The starting design is a 65-residue minibinder that lays two helices against the albumin domain of bovine vitamin D-binding protein.

Starting design: MTEDERQDAPFKKAAKVIRKDIKELEKDDSPEAKKQKNTLKHMLDLLLKMYDEFMEEVRAKKALQ

Target: FSLLTIMTNRICSQYAAYGKEKSRLSHLIKFAQKVPTAHLEDVLPLAEDITTILSKCCDSVSEDCIKELPEYAVKLCDNLSTKNSKFKDCCQEKTPMEIFVCAYFMPASPNPELPDVKLPMNKDVCDEGNTKVLDQYIFELSRKTQIPEVFLTKILESTLKSLDECCHSESSTACLNAKGPQLTR

Here is the predicted structure of the unmutated complex.
Amino acid sequence: FSLLTIMTNRICSQYAAYGKEKSRLSHLIKFAQKVPTAHLEDVLPLAEDITTILSKCCDSVSEDCIKELPEYAVKLCDNLSTKNSKFKDCCQEKTPMEIFVCAYFMPASPNPELPDVKLPMNKDVCDEGNTKVLDQYIFELSRKTQIPEVFLTKILESTLKSLDECCHSESSTACLNAKGPQLTR
Amino acid sequence: MTEDERQDAPFKKAAKVIRKDIKELEKDDSPEAKKQKNTLKHMLDLLLKMYDEFMEEVRAKKALQ
């Protein structure tokens, strides 16, 4: 019975409820809000990595999660500690497990003054081969507005379902226009 | 600034950002821009409905006091 075991159970329950893609976007939102000065190119692989680790660990009650999550935490420090002073503090004089706990519970940063960044909205939202338009947009929206992650996650659930359905239809534009809002209670 | 204005500021800021991006996309007639625009309109509609539900809950709690 350990803190890491408790955290792993909680993380895996969320992963099972969200599925892979929603979990990946949820982590992307959390990184954008915890480290708003980071670039998407630094954060996106980190969101993919944690989701990949969870896809293995949460399918098995294995020591692989207990080993890989602390190693992932070291990778977080290598990529993010120069971008955010609070995150740098998580990385100083801590074991890999302590780093993971610190980063996991790190709150969203105060709404920072960020320069306006034009989003490259010239890619097809249905394109799966490169950085997805939705990934970039959610990252920028999350760090600019600091809207709580739980609200964005609910919006994303409906948006992802609509994109999955419409991007495989004959007219994705007409399909998306016809879907309308899918609010949850 | 009032307490109500502070409670809804993140929603208003997000809606403003999304509306601005929709306006920029309307300048582009490509299929890609149209799909992005419709995706953002869907997100905006959801955001505004969540905002309305949130504010109804706030008002209902004040009415009980």
């Amino acid at each position: 019975f350990s803190l890491l075991t408790i955290m792993t159970n909680r993380i895996c329950s969320q992963y099972a409820a969200y599925g892979k893609e929603k979990s990946r976007l949820s982590h992307l939102i959390k990184f954008a809000q915890k480290v708003p000065t980071a670039h998407l190119e630094d954060v996106l692989p980190l969101a993919e990595d944690i989701t990949t680790i969870l896809s293995k660990c949460c399918d098995s009650v294995s020591e692989d999660c207990i080993k890989e999550l602390p190693e992932y935490a070291v990778k977080l420090c290598d990529n993010l500690s120069t971008k955010n002073s609070k995150f740098k503090d998580c990385c100083q004089e801590k074991t890999p497990m302590e780093i993971f706990v610190c980063a996991y519970f790190m709150p969203a940063s105060p709404n920072p003054e960020l320069p306006d960044v034009k989003l490259p909205m010239n890619k097809d939202v249905c394109d799966e081969g490169n950085t997805k338009v939705l990934d970039q947009y959610i990252f920028e929206l999350s760090r600019k507005t600091q809207i709580p992650e739980v609200f964005l996650t609910k919006i994303l659930e409906s948006t992802l379902k609509s994109l999955d359905e419409c991007c495989h239809s004959e007219s994705s534009t007409a399909c998306l226009n016809a879907k309308g809002p899918q609010l949850t209670r | 600034m009032t307490e109500d204005e502070r409670q809804d500021a993140p929603f208003k800021k997000a809606a403003k950002v999304i509306r601005k991006d929709i306006k920029e996309l309307e300048k582009d007639d490509s299929p890609e821009a149209k799909k992005q625009k419709n995706t953002l309109k869907h997100m905006l509609d959801l955001l505004l409905k969540m905002y309305d539900e949130f504010m109804e809950e706030v008002r209902a709690k004040k009415a009980l006091q």

Residues numbered above 100 belong to the target, and all others named here belong to the binder. On helix 1, Phe11, Ala14, Val17 and Ile18 cover a largely nonpolar surface that includes Tyr137, Leu141, Ile147 and Phe151, while Asp21 hydrogen-bonds to Tyr137. Helix 2 begins with polar contacts to the loop around Asp124, then gathers Met43, Leu46, Leu47 and Met50 around Ile155. Every gain, loss and tie described here, like every structure, is a computational estimate rather than a measurement.

Suppose the first round introduces p.His42Tyr. What happens to binding?

Result: Predicted binding stays put, and the starting design remains the incumbent, the design on which edits are made. Midway along helix 2, tyrosine keeps histidine's contacts with Ser158 and Thr159, hydrogen-bonds to Ser162 and reaches Lys179 and Leu183. Contacts lost by Lys13 and Ile18 may offset these gains.

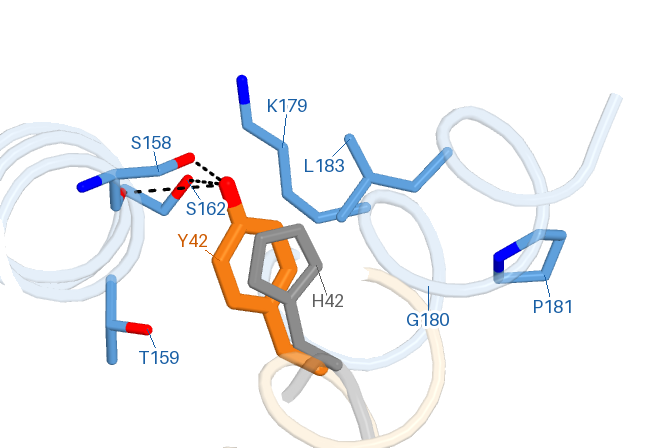
The p.His42Tyr edit near Ser158, Thr159 and Ser162, with the old side chain gray, the new one orange and target residues blue. These views use one predicted model apiece and draw its polar contacts as dashes; some don't hold up in repeat predictions, and the text doesn't count them.

Does p.Lys34Gly undermine what the incumbent already does well?

Result: Probably yes, according to the prediction. Lys34 only grazes Thr173, and glycine makes no lasting contact. With so little interface at stake, any cost may come from glycine's flexibility destabilizing helix 2.

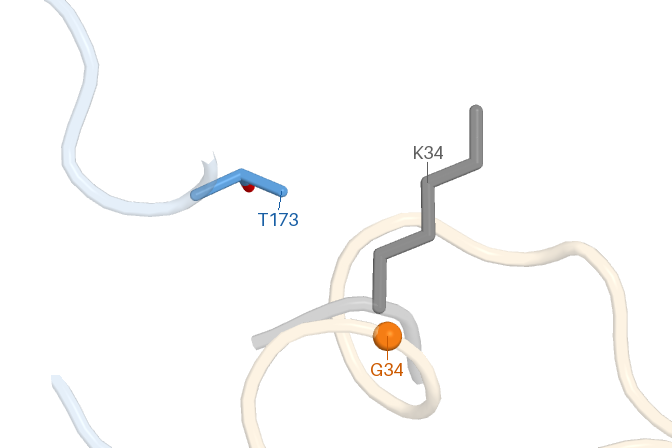
The p.Lys34Gly edit, shown with the target's Thr173.

Would p.Ala14Phe/p.Met50Phe bind more tightly or more loosely than the incumbent?

Result: Probably more loosely, as modelled. Phe14 extends beyond alanine's contact with Thr145 to Leu141, Ile147 and Leu152, but neighboring Lys13 loses its hold on Lys144 and Thr145. On helix 2, Phe50 gives up methionine's contact with Phe151. Either ring could be responsible.

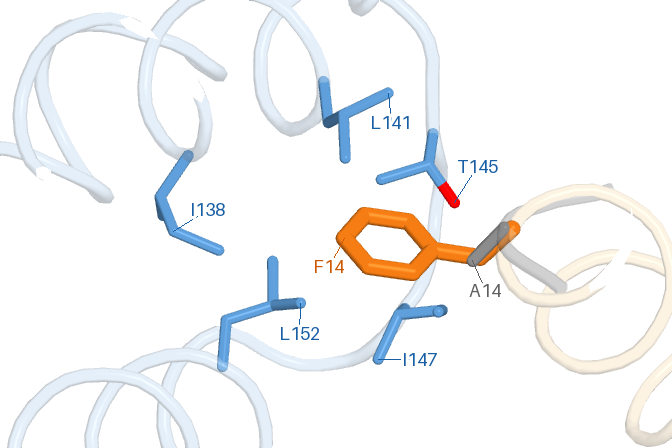
The p.Ala14Phe edit among Leu141, Thr145, Ile147 and Leu152.

What is the expected affinity change for p.Thr39Tyr?

Result: A predicted decrease. Threonine on helix 2 rests against Leu163; tyrosine adds Leu134 and a hydrogen bond to Thr159. Meanwhile, Phe11 and Lys13 lose contacts, suggesting that accommodating this particular ring disturbs the seating of helix 1.

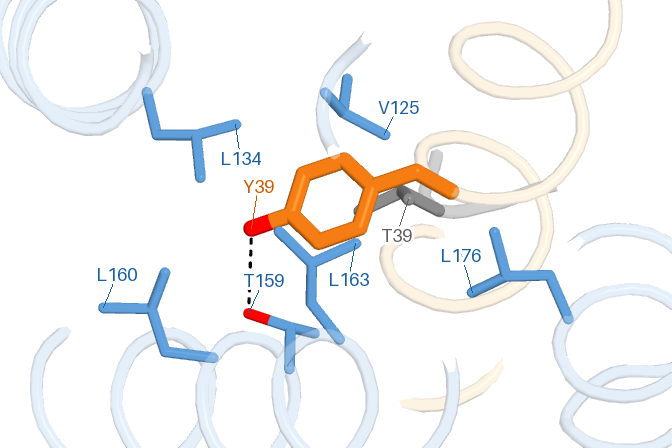
The p.Thr39Tyr edit beside Leu134, Thr159 and Leu163.

Compare p.Asn38Ala with the incumbent: which binds more tightly?

Result: The variant is predicted to, and it becomes the incumbent. Alanine keeps asparagine's contact with Leu176 and drops Asn177, while nearby His42 trades its hydrogen bond to Ser158 for contact with Ser162. A small, helix-favoring, nonpolar side chain plausibly suits the leucine better than an amide does.

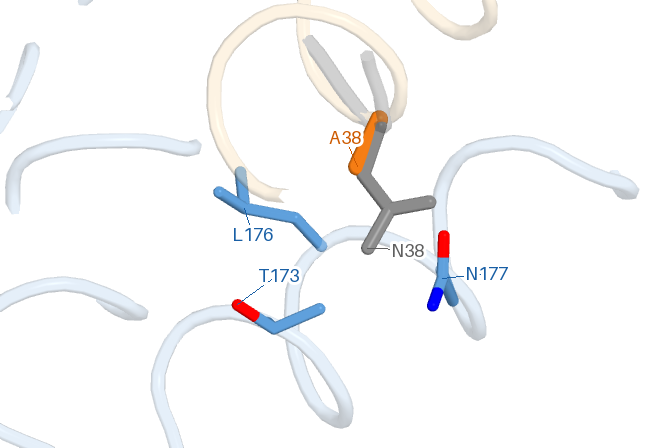
The p.Asn38Ala edit opposite Thr173, Leu176 and Asn177.

With Ala38 in place, what happens to binding if p.Lys35Ile/p.Met50Leu is introduced?

Result: Computed binding holds steady, and neither edit is kept. Ile35 exchanges lysine's salt bridge to Asp124 and hydrogen bond to Ser172 for nonpolar contact with Val125. Leu50 retains methionine's partners and adds Leu183, so gains and losses may cancel.

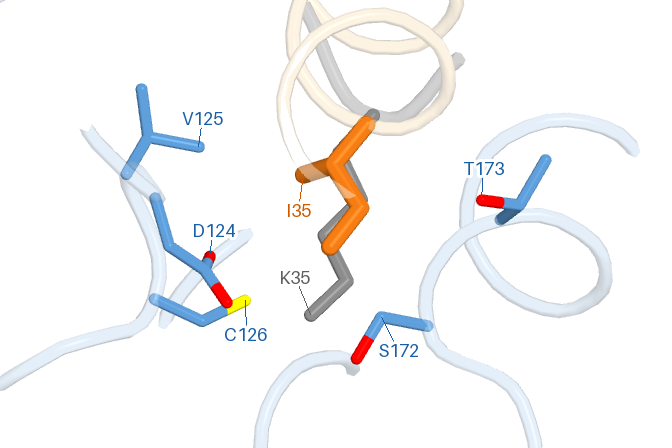
The p.Lys35Ile edit near Asp124, Val125 and Ser172.

Does p.Thr39Trp undermine the incumbent's hold on the target?

Result: No, it is predicted to keep pace, though it is not adopted. Tryptophan retains Leu163, adds Leu134, Tyr137 and Leu176, and hydrogen-bonds to the Thr159 backbone, while Lys20 loses its salt bridge to Asp116. Since this larger ring is tolerated, bulk alone seems not to explain the tyrosine result.

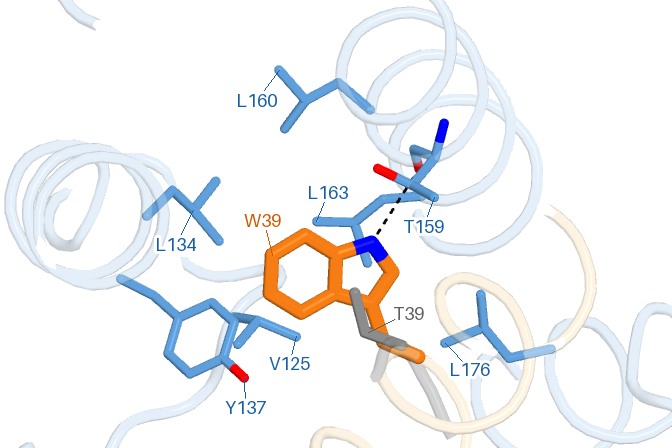
The p.Thr39Trp edit among Leu134, Tyr137, Thr159 and Leu163.

Would p.Lys49Trp bind more tightly or more loosely than the incumbent?

Result: More loosely, by the prediction. Lys49, late in helix 2, has no persistent partner in the incumbent, and tryptophan merely brushes Leu183. The edit may leave a large hydrophobic ring exposed where lysine is comfortable in water.

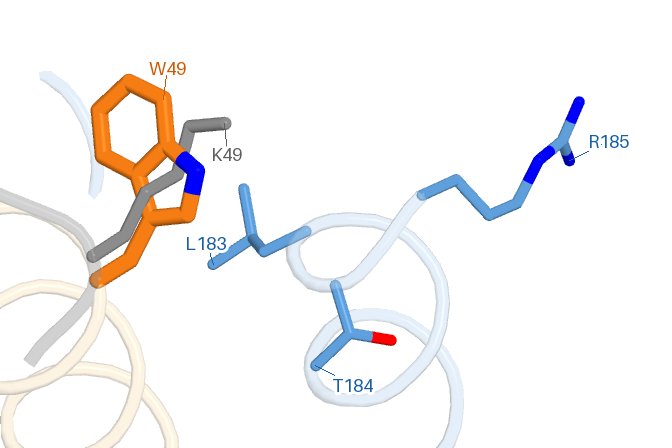
The p.Lys49Trp edit with Leu183, Thr184 and Arg185.

What affinity change is expected for p.Asp45Ile?

Result: A slight predicted increase, making this the new incumbent. Aspartate only skims the stretch from Gly180 to Leu183, whereas isoleucine settles against both of those residues. His42 and Lys49 also engage Leu183. This edge of the site appears to prefer a hydrocarbon to a charge.

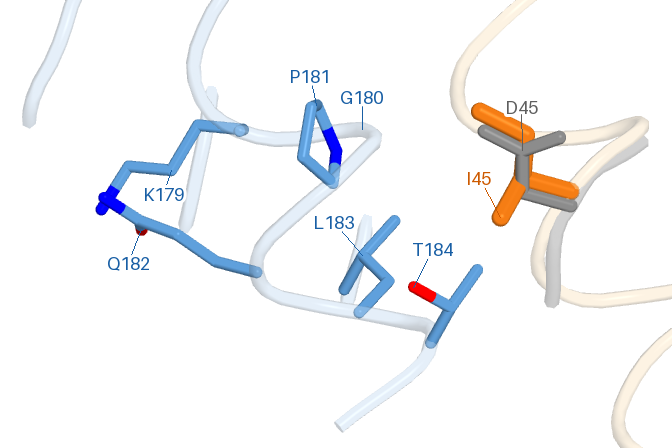
The p.Asp45Ile edit beside Gly180, Pro181 and Leu183.

Compare p.Met50Leu with the incumbent, now carrying Ala38 and Ile45: which binds more tightly?

Result: Neither; they look equivalent in the prediction, so the incumbent stays. Leucine meets Phe151, Lys154 and Ile155 just as methionine does, suggesting that either medium-sized hydrophobic side chain can serve this patch.

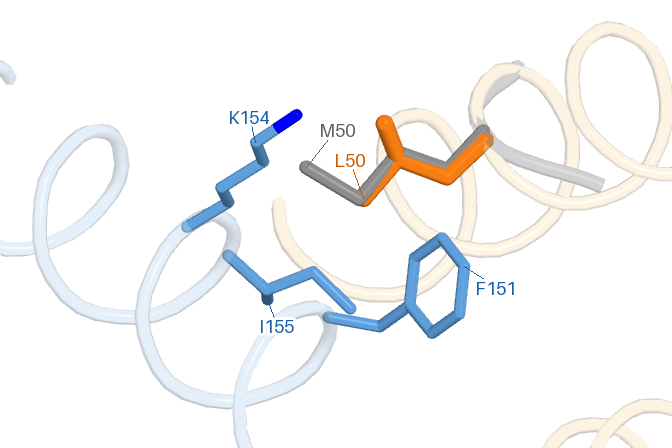
The p.Met50Leu edit against Phe151, Lys154 and Ile155.

Suppose this round introduces p.Gln36Ile/p.Leu46Asn. What happens to binding?

Result: Predicted binding decreases. Ile36 touches Met121 but cannot reproduce glutamine's hydrogen bonds to the backbone of Pro120 and Lys123. Asn46 hydrogen-bonds to Thr159 and the Gln182 backbone, yet abandons leucine's packing against Ile155 and Ser158. Both exchanges could be costly, and this round cannot separate them.

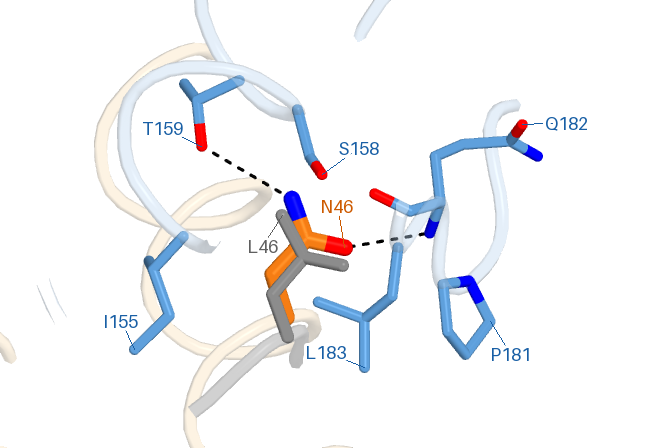
The p.Leu46Asn edit among Ile155, Thr159, Gln182 and Leu183.

Does p.Leu40Glu undermine what the incumbent does well?

Result: Yes, it weakens predicted binding. Leu40 on helix 2 lies against Leu119 and Tyr137, and glutamate keeps only Tyr137. The likely penalty is placing a carboxylate in a mostly nonpolar spot without a compensating charge.

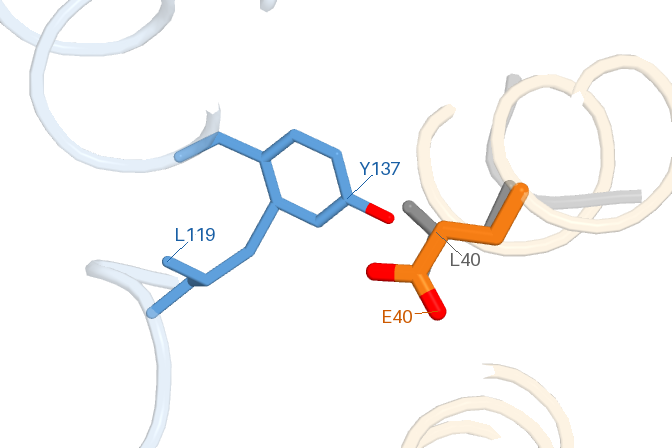
The p.Leu40Glu edit next to Leu119 and Tyr137.

Would p.His42Phe bind more tightly or more loosely than the incumbent?

Result: Neither; it is modelled to bind about as well and is set aside. Phenylalanine spreads onto Ser158, Lys179 and Gly180 but forfeits histidine's hydrogen bond to Ser162. Broader packing may simply repay the lost bond.

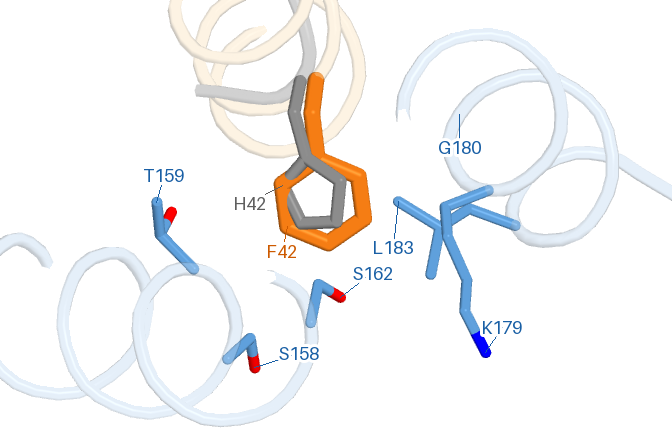
The p.His42Phe edit near Ser158, Ser162, Lys179 and Gly180.

What is the expected affinity change for p.Lys35Leu/p.His42Phe?

Result: None to speak of is predicted, and the incumbent stands. Leu35 swaps the Asp124 salt bridge for contact with Val125 and Cys126. Phe42 again trades a hydrogen bond for wider packing, here including Leu176. The added nonpolar contact seems only to replace what is lost.

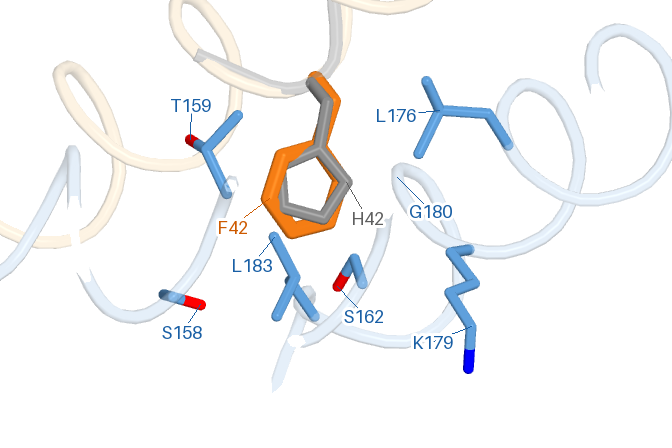
The p.His42Phe edit with Ser162, Leu176, Lys179 and Leu183.

Between p.Lys13Gln and the incumbent, which binds more tightly?

Result: Neither; their computed binding is similar, so Lys13 stays. Glutamine keeps the contact with Thr145 and adds a hydrogen bond to the Gln146 backbone. Farther along helix 1, Asp21 loses its bond to Tyr137, possibly erasing the benefit.

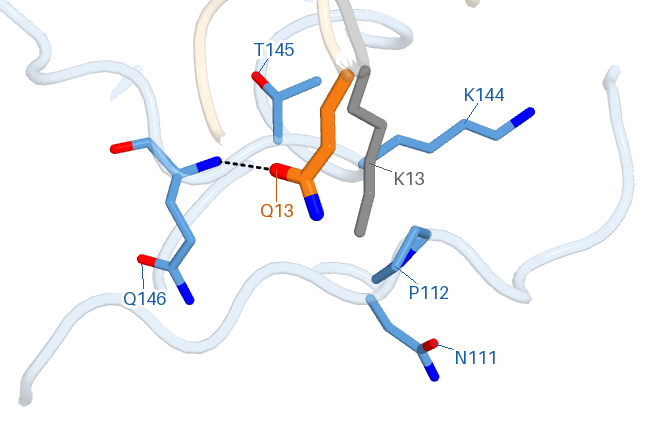
The p.Lys13Gln edit beside Lys144, Thr145 and Gln146.

What happens to binding if p.Lys35Leu is introduced alone?

Result: Modelled binding stays put, and the edit is not kept. Leucine again leaves Asp124 for Val125 and Cys126 while remaining against Ser172. The salt bridge appears replaceable, perhaps because water competes for such charges.

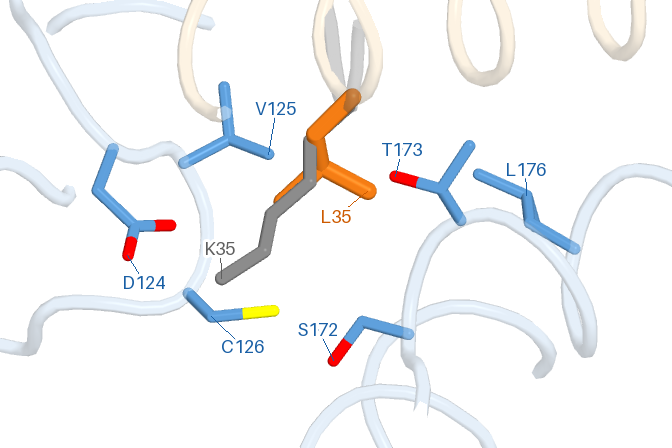
The p.Lys35Leu edit near Asp124, Val125, Cys126 and Ser172.

Does p.Asp21Asn/p.Met50Leu undermine the incumbent's strengths?

Result: No, it builds on them, improving predicted binding, and both edits are carried forward. Asn21 preserves the hydrogen bond to Tyr137 and adds another to the Val117 backbone, while Leu50 keeps methionine's partners. Because p.Met50Leu alone is neutral on the same incumbent, Asn21 is the likelier source of the gain. Its amide can donate a hydrogen bond, unlike a carboxylate, and brings no negative charge near Asp116.

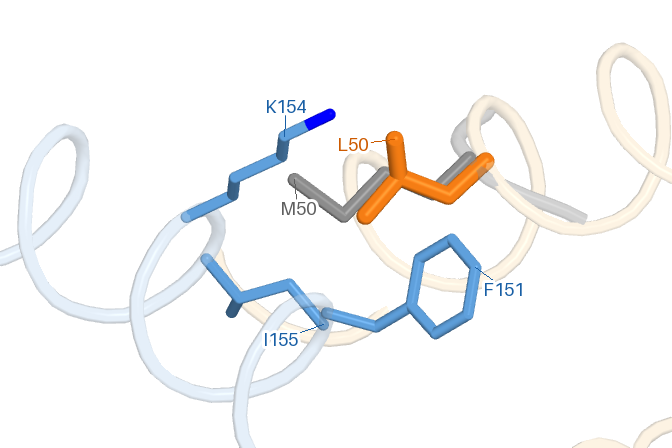
The p.Met50Leu edit facing Phe151, Lys154 and Ile155.

Would p.Lys13Leu/p.Thr39Ile bind more tightly or more loosely than this new incumbent?

Result: Neither; it is expected to bind about as well and is not adopted. Leu13 stays against Thr145 but loses lysine's hydrogen bond to the Lys144 backbone. Ile39 keeps Leu163 and adds Val125. The edits may offset each other, or each may matter little.

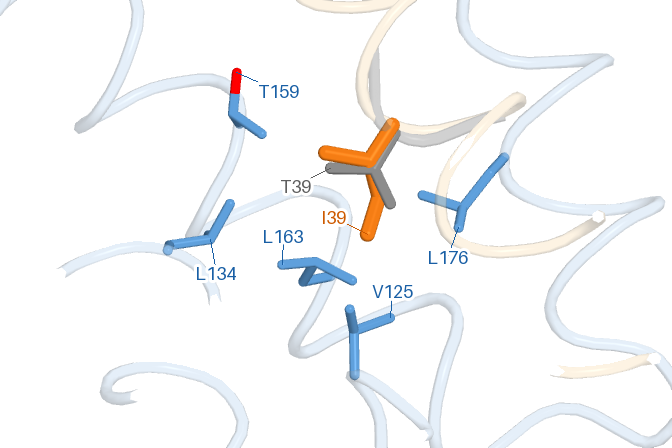
The p.Thr39Ile edit among Val125, Leu134 and Leu163.

What affinity change is expected for p.Val17Ile?

Result: Essentially none is computed, so valine stays. Isoleucine keeps Val117 and Leu141 and extends to Lys144. Neighboring Ile18 loses Leu141, suggesting that the extra carbon redistributes packing along helix 1 without improving it.

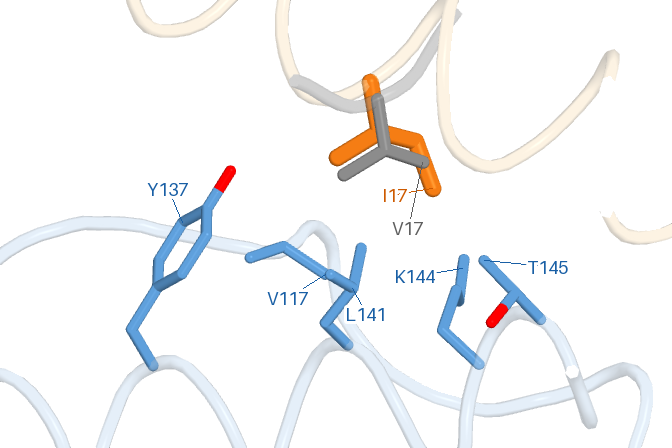
The p.Val17Ile edit beside Val117, Leu141 and Lys144.

The best design overall carries p.Asp21Asn/p.Asn38Ala/p.Asp45Ile/p.Met50Leu. It is predicted to bind far better than the starting design, and its interface is modelled with confidence.

Final design: MTEDERQDAPFKKAAKVIRKNIKELEKDDSPEAKKQKATLKHMLILLLKLYDEFMEEVRAKKALQ

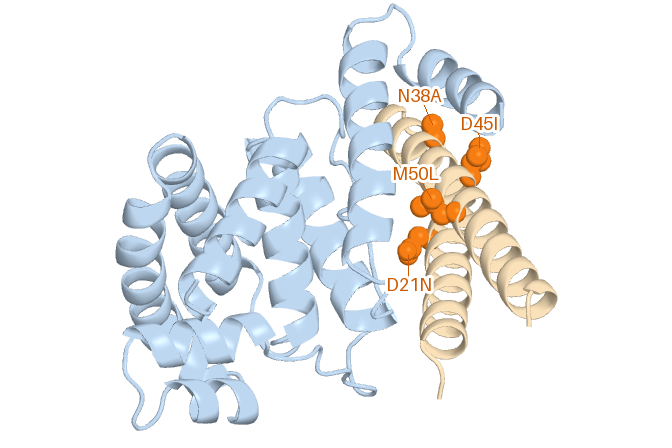
The whole final complex, with the target pale blue, the binder pale orange and side chains that differ from the start as orange spheres.

What, then, does this target want from a binder?

The predictions favor a hydrophobic face spanning both helices. On helix 1, Phe11 covers Ile147 and Phe151, and Val17 and Ile18 cover Leu141. On helix 2, Leu40 and Met43 meet Tyr137, while Met43, Leu46, Leu47 and leucine or methionine at 50 surround Ile155. Beside this face, the amides of Asn21 and Gln36 hydrogen-bond to the backbone of the target's loop.

The predicted gains come with modest adjustments: small, nonpolar alanine at 38, aliphatic isoleucine at 45 for a slight benefit, and most likely a neutral amide at 21. Positions 13, 17, 35 and 42 tolerate the alternatives tried without improving, so extra contacts alone are a poor guide.

The predictions disfavor a negative charge at 40, tryptophan at 49, tyrosine at 39, and the combination of a nonpolar residue at 36 with a polar one at 46. With less certainty, they also argue against glycine at 34 and paired phenylalanines at 14 and 50.